# Designing a minibinder against ribosome-binding factor A

A binder for ribosome-binding factor A from Burkholderiales faces a mixed chemical problem. The site presents aliphatic side chains, which favor burial, beside hydroxyl, amide and backbone groups, which need hydrogen-bond partners once water is displaced.

Target sequence: MAKKPATDRTVRISEQIKKDVSILIQREMRDPRIGLVTIQEVQLTPDYAHAKLFFTVLGADAPTTEKVLNESAGFLRNHLFKMLRIHTVPSLHFVFDSSLEKAIELSSLIDQANSTPPVQD

Starting binder sequence: SKIEKLYEKVEKFYFKIGEYHLEQYIEINGEEDADEIYQEVMREVKKDARREMRKILRALENQ

A model of the two together, with the target as the first chain:
């Protein structure tokens, strides 16, 4: 069943932001402190003024990557304005997606490992 | 062994993150550099999985 409650415009803008920010990160950001970033979800406020971007990262420290992305938010927003040629581009706020499922899975792995005695030296 | 099975679960989790990244990269850039990006992604997956496994094993040692 197709997702019903979101407006067509909100969905289109969120999908476009996801795509364009992903392009900008890959092509315009050269900070070695960020890793392989994947934008997982974009949440827009109803007035389209603010976008929250959930991301995952490989090969870099997630808090450091989050900091660098948010420090670059103005730079990315300015490029979005040029790419989209729209009157209003939302402010960007990046949040590392530590997802509840990931945290629960890792906790479960630790619980399983607790039943395994360490290898004797 | 239980340690090897635990590592496989940890690696599978990071591999899923890597699959999402690869899919997004290919959608944006096409397949021209697919082998190169695949190798880079897999290298980082394994590195992150090993780092997480070390954290888990250290936590077990401190019990």
């Amino acid at each position: 069943m197709a997702k019903k409650p979101a407006t067509d415009r909100t969905v289109r803008i969120s999908e476009q932001i996801k795509k364009d920010v992903s392009i900008l990160i890959q092509r315009e950001m050269r900070d070695p402190r960020i890793g392989l970033v994947t934008i997982q979800e974009v949440q827009l406020t109803p007035d389209y003024a603010h976008a929250k971007l959930f991301f995952t990262v490989l090969g870099a420290d997630a808090p450091t990557t989050e900091k660098v992305l948010n420090e670059s938010a103005g730079f990315l927003r300015n490029h979005l304005f040029k790419m989209l040629r729209i009157h209003t581009v939302p402010s960007l706020h990046f949040v590392f997606d530590s997802s509840l499922e990931k945290a629960i899975e890792l906790s479960s792995l630790i619980d399983q490992a607790n039943s395994t005695p360490p290898v004797q030296d | 062994s239980k340690i090897e099975k635990l590592y496989e679960k940890v690696e599978k989790f990071y591999f899923k993150i890597g699959e999402y990244h690869l899919e997004q990269y290919i959608e944006i850039n096409g397949e021209e550099d697919a082998d190169e990006i695949y190798q880079e992604v897999m290298r980082e997956v394994k590195k992150d999985a090993r780092r997480e496994m070390r954290k888990i094993l250290r936590a077990l040692e401190n019990q």

The starting binder had 63 residues and two helices. Its Y14, I17, E44, V45 and D48 gathered around target L58, while its H21, Q24 and N29 formed hydrogen bonds with the target. A script chose the substitutions, and each variant was compared with the parent, the best design up to that point. All structures and outcomes here were computed rather than measured, and real binding may differ.

1. The substitutions K to R at position 2, L to A at position 6 and E to L at position 44 left predicted binding about the same. In the second helix, leucine 44 covered target L36, L58 and G59 just as glutamate had, which suggests that this contact did not need a charge. Binder R2 and A6 only grazed the target. The parent was retained.

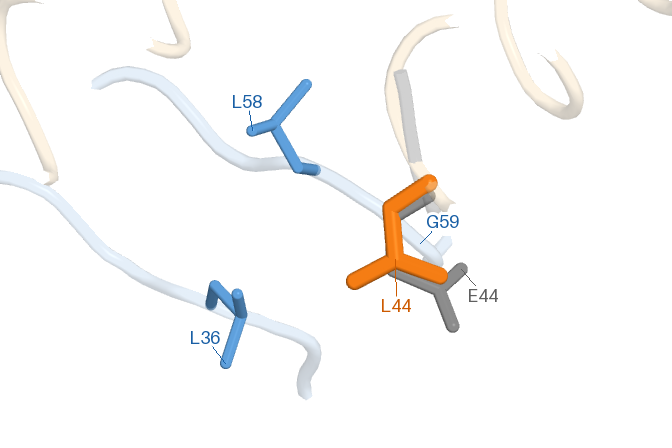
E to L at position 44, with the old side chain gray, the new one orange and target L36, L58 and G59 blue. Here and below, any dashes link polar atoms that lie close in one sampled model; a bond that most other predictions lack is treated as absent in the text.

2. Changing K to R at position 9 and Q to E at position 24 was computed to be roughly neutral. Glutamate, similar in shape to glutamine, preserved the contacts with target S22, T38 and the I39 backbone. Neither residue at binder position 9 engaged the target steadily, and the parent stayed.

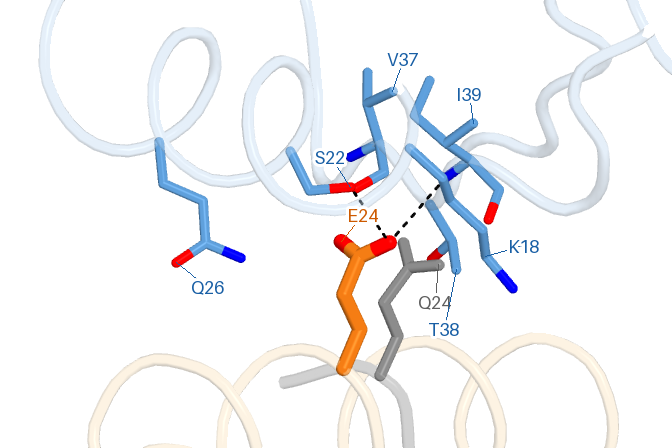
Q to E at position 24, near target S22, T38 and I39.

3. Replacing F with Q at position 13 and E with H at position 52 was predicted to strengthen binding. Neither original residue had a steady contact. Now Q13, on the first helix, lay against target L100 and I104, and H52, on the second, against target E101 and I104. Binder V10 also reached I104, and binder K9 hydrogen-bonded to target S107. Engaging this target helix probably explained the gain, although neither substitution was tested alone. This variant became the parent.

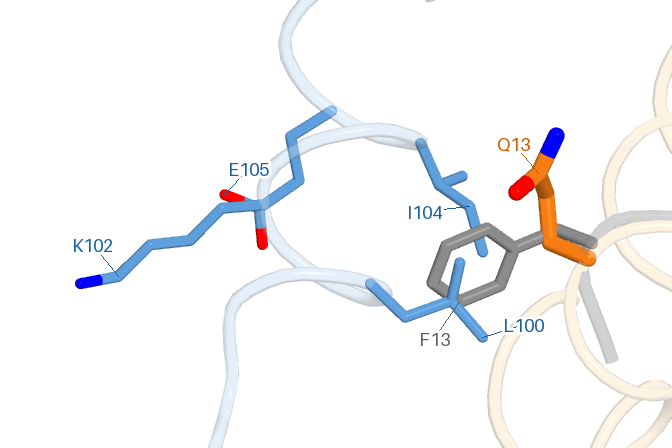
F to Q at position 13, near target L100 and I104.

4. The pair H to S at position 21 and E to R at position 27 was predicted to weaken binding greatly. Histidine had rested on target L36 and hydrogen-bonded to target T38 and the V37 backbone, which the short serine scarcely reached or missed entirely. Binder E40 and E44 lost packing as well. Since binder E27 had only brushed target K19, losing the histidine was the likelier cause. The variant was discarded.

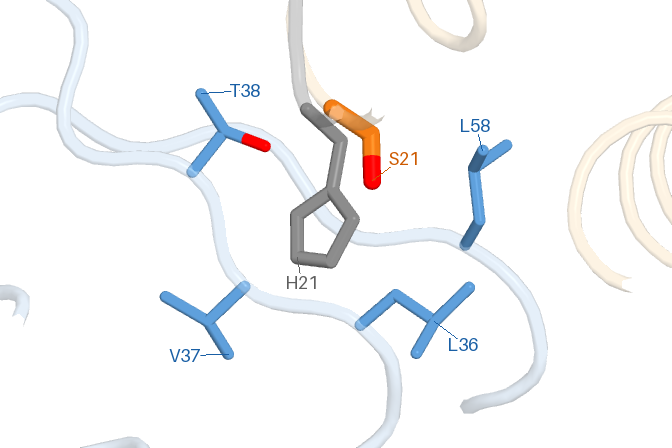
H to S at position 21, with target L36, V37, T38 and L58.

5. With V to I at position 10, E to P at position 31 and A to L at position 59, the predicted effect was negative. Isoleucine met target I104 as valine had, and the other positions, in the loop and second helix, had no steady contact before or after. Binder Y20 gained contacts with target K18, T38 and Q40, while binder Q24 lost its packing against target S22. These mixed changes offered no clear explanation, and the parent stood.

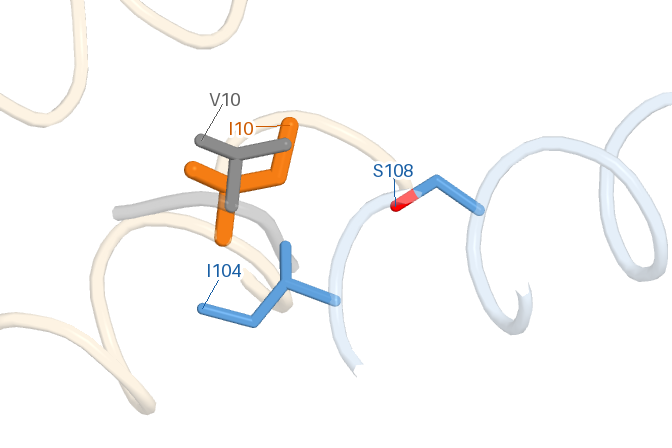
V to I at position 10, beside target I104 and S108.

6. A variant carrying E to D at position 27, E to P at position 40 and Q to T at position 63 was computed to be unfavorable. Positions 27 and 63 had been marginal to the interface, but proline gave up the contact of binder E40 with target L36. Lacking a backbone NH, it may also have disturbed the second helix. The hydrogen bond from binder K9 to target S107 disappeared too. Nothing was carried forward.

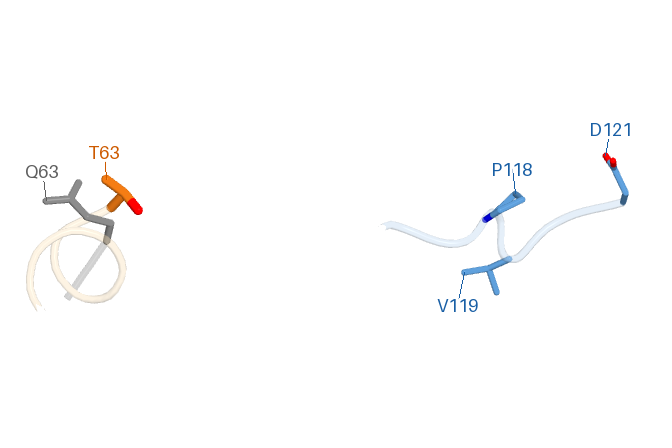
Q to T at position 63, near target P118, V119 and D121.

7. Together, H to M at position 21, N to I at position 29 and D to F at position 48 were predicted to impair binding severely. In the parent, H21 had hydrogen-bonded to target V37 and T38, N29 to target Q26 and R27, and D48 to the target G59 backbone. The nonpolar replacements could not supply such bonds, a plausible cause, but the variant could not be placed reliably on the target, so its contacts were unknown. It was set aside.

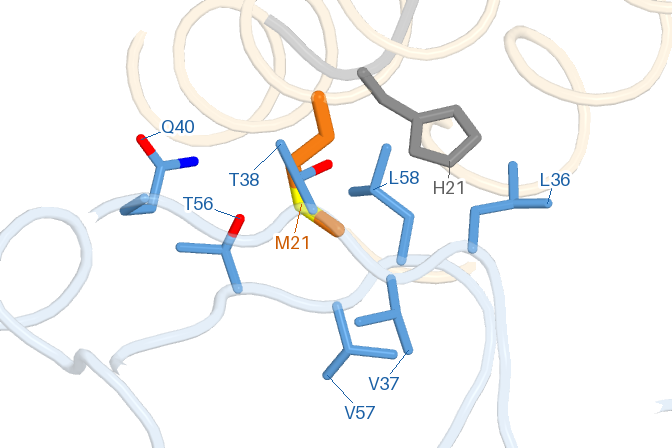
H to M at position 21, with the variant laid onto the parent's pose near target L36, V37 and T38.

8. The substitutions Y to Q at position 20, E to A at position 44 and L to M at position 60 were predicted to improve binding. Glutamine hydrogen-bonded to target Q40, which tyrosine had only skimmed, and methionine reached target Q112, where leucine had made no steady contact. Alanine kept target L58 but relinquished L36 and G59, and binder K9 lost its bond to target S107. The new contacts may have outweighed these losses. All three substitutions entered the parent.

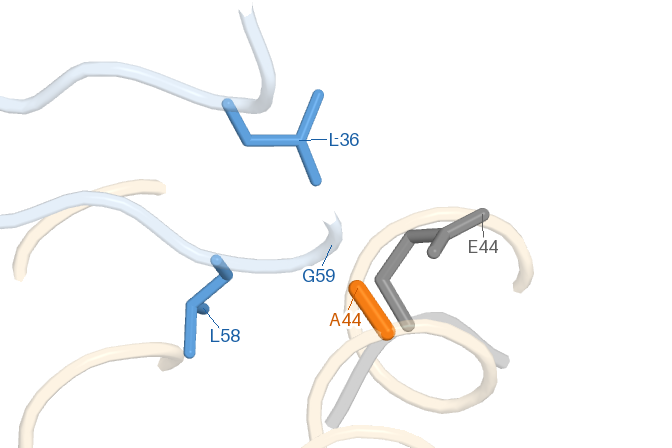
E to A at position 44, facing target L36, L58 and G59.

9. Changing H to L at position 21 and R to V at position 51 was predicted to diminish binding. Leucine still covered target L36 but could not hydrogen-bond to V37 or T38, and binder Q24 lost its bond to the target I39 backbone. Binder R51 had merely grazed target A60. As in variants 4 and 7, the polar ring of histidine appeared to matter, and the parent was kept.

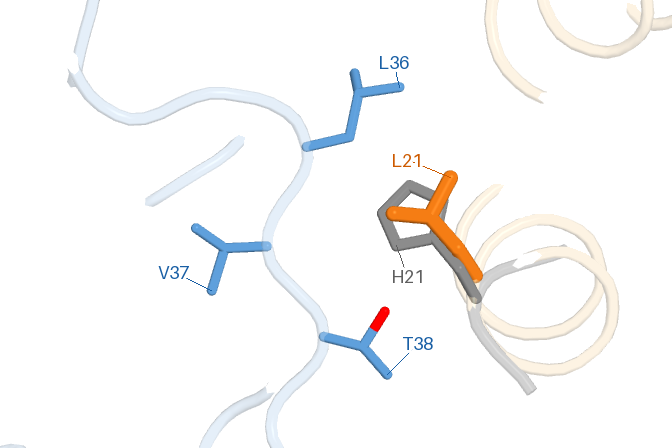
H to L at position 21, beside target L36, V37 and T38.

10. The predicted effect of E to T at position 40, V to I at position 45 and D to Q at position 48 was negative. Threonine preserved the contact with target L36, and glutamine those with target L58 and G59. Isoleucine, though larger than valine, nearly lost touch with L58. A poorer fit there may have been responsible, despite a restored bond from binder K9 to target S107. The parent remained.

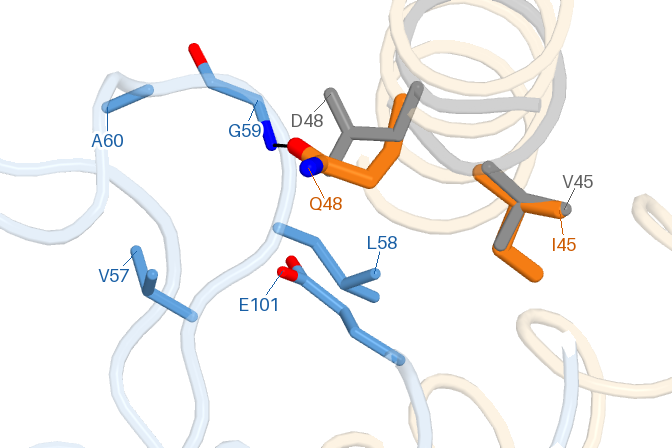
D to Q at position 48 and V to I at position 45, near target L58 and G59.

11. The combination of L to A at position 6, K to A at position 9 and V to A at position 10 was predicted to weaken binding. In the current parent, L6 lay against target S108, K9 formed a salt bridge with target D111, and V10 met target I104. The alanines made none of these contacts, suggesting that this stretch of the first helix needed longer side chains to hold the target helix. The variant was dropped.

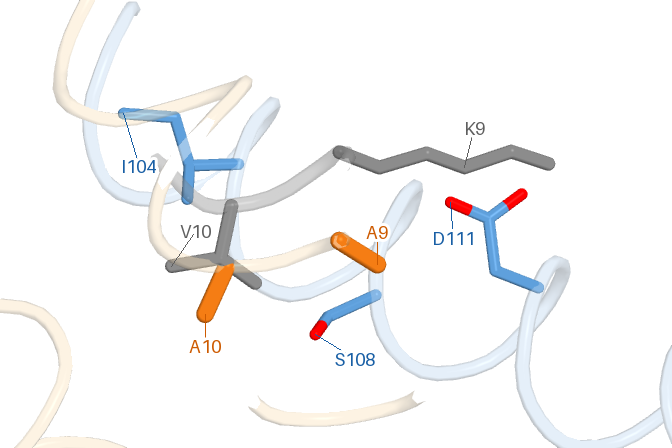
K to A at position 9 and V to A at position 10, opposite target I104, S108 and D111.

12. Replacing K with R at position 2 and Q with Y at position 24 was computed to be unfavorable. Position 2 stayed peripheral. Tyrosine leaned on target K19 and S22 but lacked glutamine's hydrogen bonds to target S22 and the I39 backbone. Glutamate had kept those bonds in the neutral variant 2, so their loss was a reasonable explanation. The parent was unchanged.

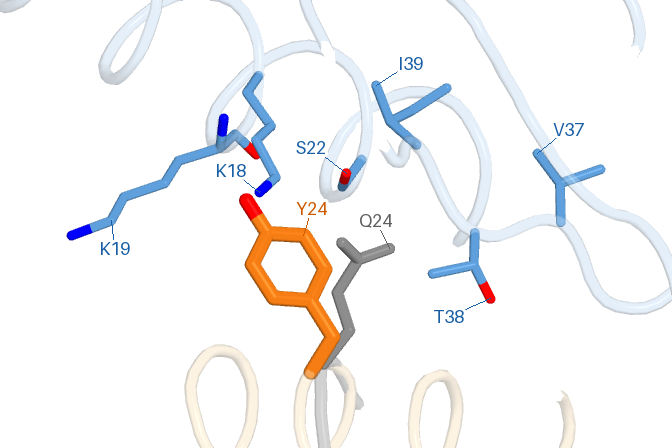
Q to Y at position 24, among target K19, S22, T38 and I39.

13. With R to L at position 51 and M to V at position 60, predicted binding hardly moved. Valine touched target Q112 as methionine had, and leucine gave up only a glancing contact with target A60. Both second-helix positions seemed tolerant, but neither substitution was adopted.

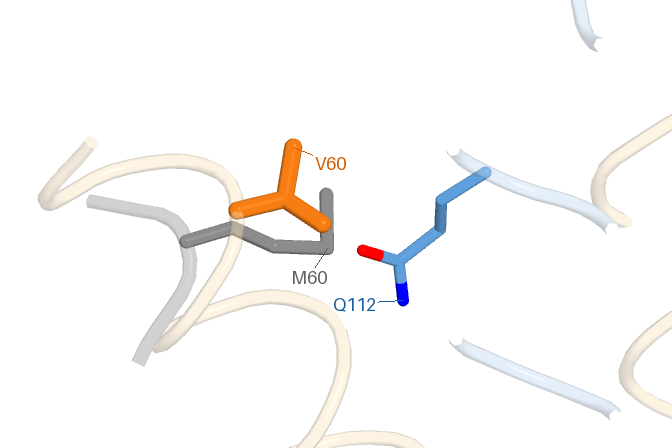
M to V at position 60, beside target Q112.

14. The substitutions K to M at position 9, E to F at position 40 and V to A at position 45 were predicted to diminish binding sharply. Methionine traded the salt bridge with target D111 for packing against target I104 and S107. Binder F40 and A45 still met target L36 and L58, respectively. The lost charge pair and the smaller side chain at position 45 may both have contributed, but their effects could not be separated. The parent was retained.

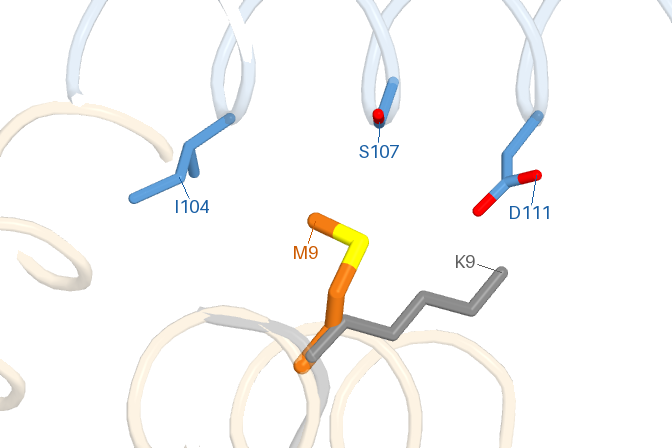
K to M at position 9, near target I104, S107 and D111.

15. Changing A to L at position 44 and K to R at position 47 had little predicted effect. Leucine extended alanine's contact with target L58 to L36 and G59, and arginine hydrogen-bonded to the G59 backbone, a residue that lysine had only brushed. Binder H21, E40 and D48 each lost packing, however, perhaps cancelling the gains. The parent stayed.

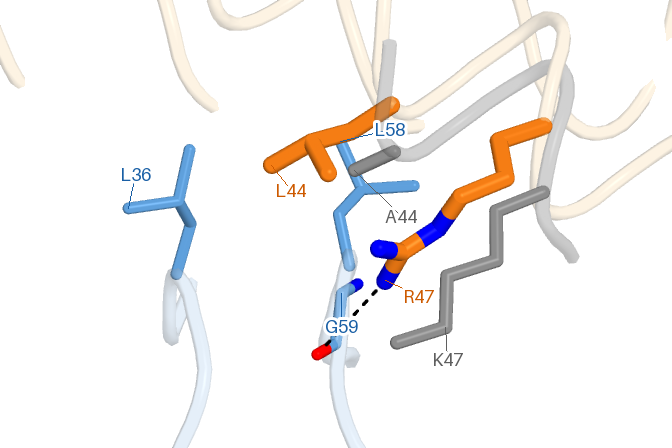
A to L at position 44 and K to R at position 47, with target L36, L58 and G59.

16. A variant with I to L at position 17, Y to W at position 25 and D to S at position 48 was predicted to boost binding. Leucine kept target L58 and L100 and added T56, possibly because its branching suited that surface. Serine held the hydrogen bond to the target G59 backbone without aspartate's packing on L58, and tryptophan, like tyrosine, hardly met target Q26. Binder A44 and K47 gained packing on target L36 and G59, respectively. No single substitution could be credited, and all were kept.

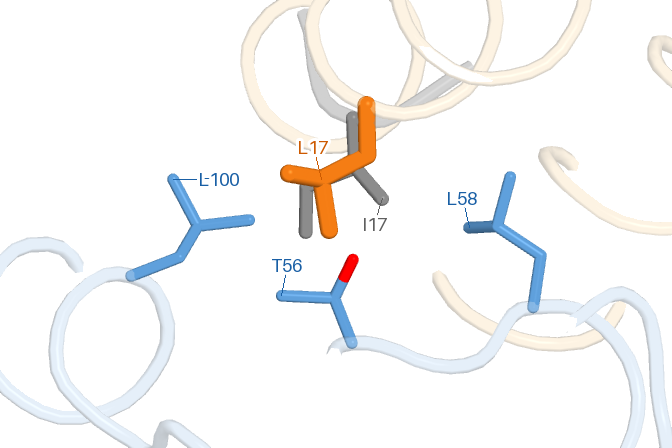
I to L at position 17, against target T56, L58 and L100.

Variant 16 was the best design overall, combining the substitutions of variants 3, 8 and 16. It was predicted to bind far better than the start, and its interface was modelled with confidence.

Final binder sequence: SKIEKLYEKVEKQYFKLGEQHLEQWIEINGEEDADEIYQEVMRAVKKSARRHMRKILRAMENQ

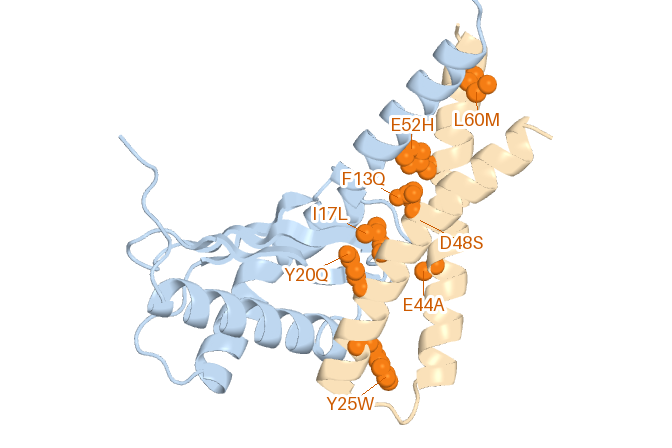
The final complex, with the target pale blue, the binder pale orange and side chains that differ from the start as orange spheres.

The predictions favored a binder that engaged both the target's strands and its helix bearing L100 and I104. Aliphatic binder residues L17, V41, A44 and V45 covered the patch formed by target L36 and L58. Binder V10, Q13, Y14 and H52 surrounded target I104, with a positive charge at position 9 facing target D111. Hydrogen-bonding side chains completed the interface: histidine at position 21 for target V37 and T38, glutamine or glutamate at 24 for target S22, glutamine at 20 for target Q40, asparagine at 29 for target Q26, and a polar residue such as serine at 48 for the target G59 backbone.

Because substitutions came in groups, these preferences remained inferences. The predictions argued against replacing binder H21 or V45, trimming positions 6, 9 and 10 together, placing proline at position 40, or exchanging the polar interactions of positions 9 and 24 for packing alone.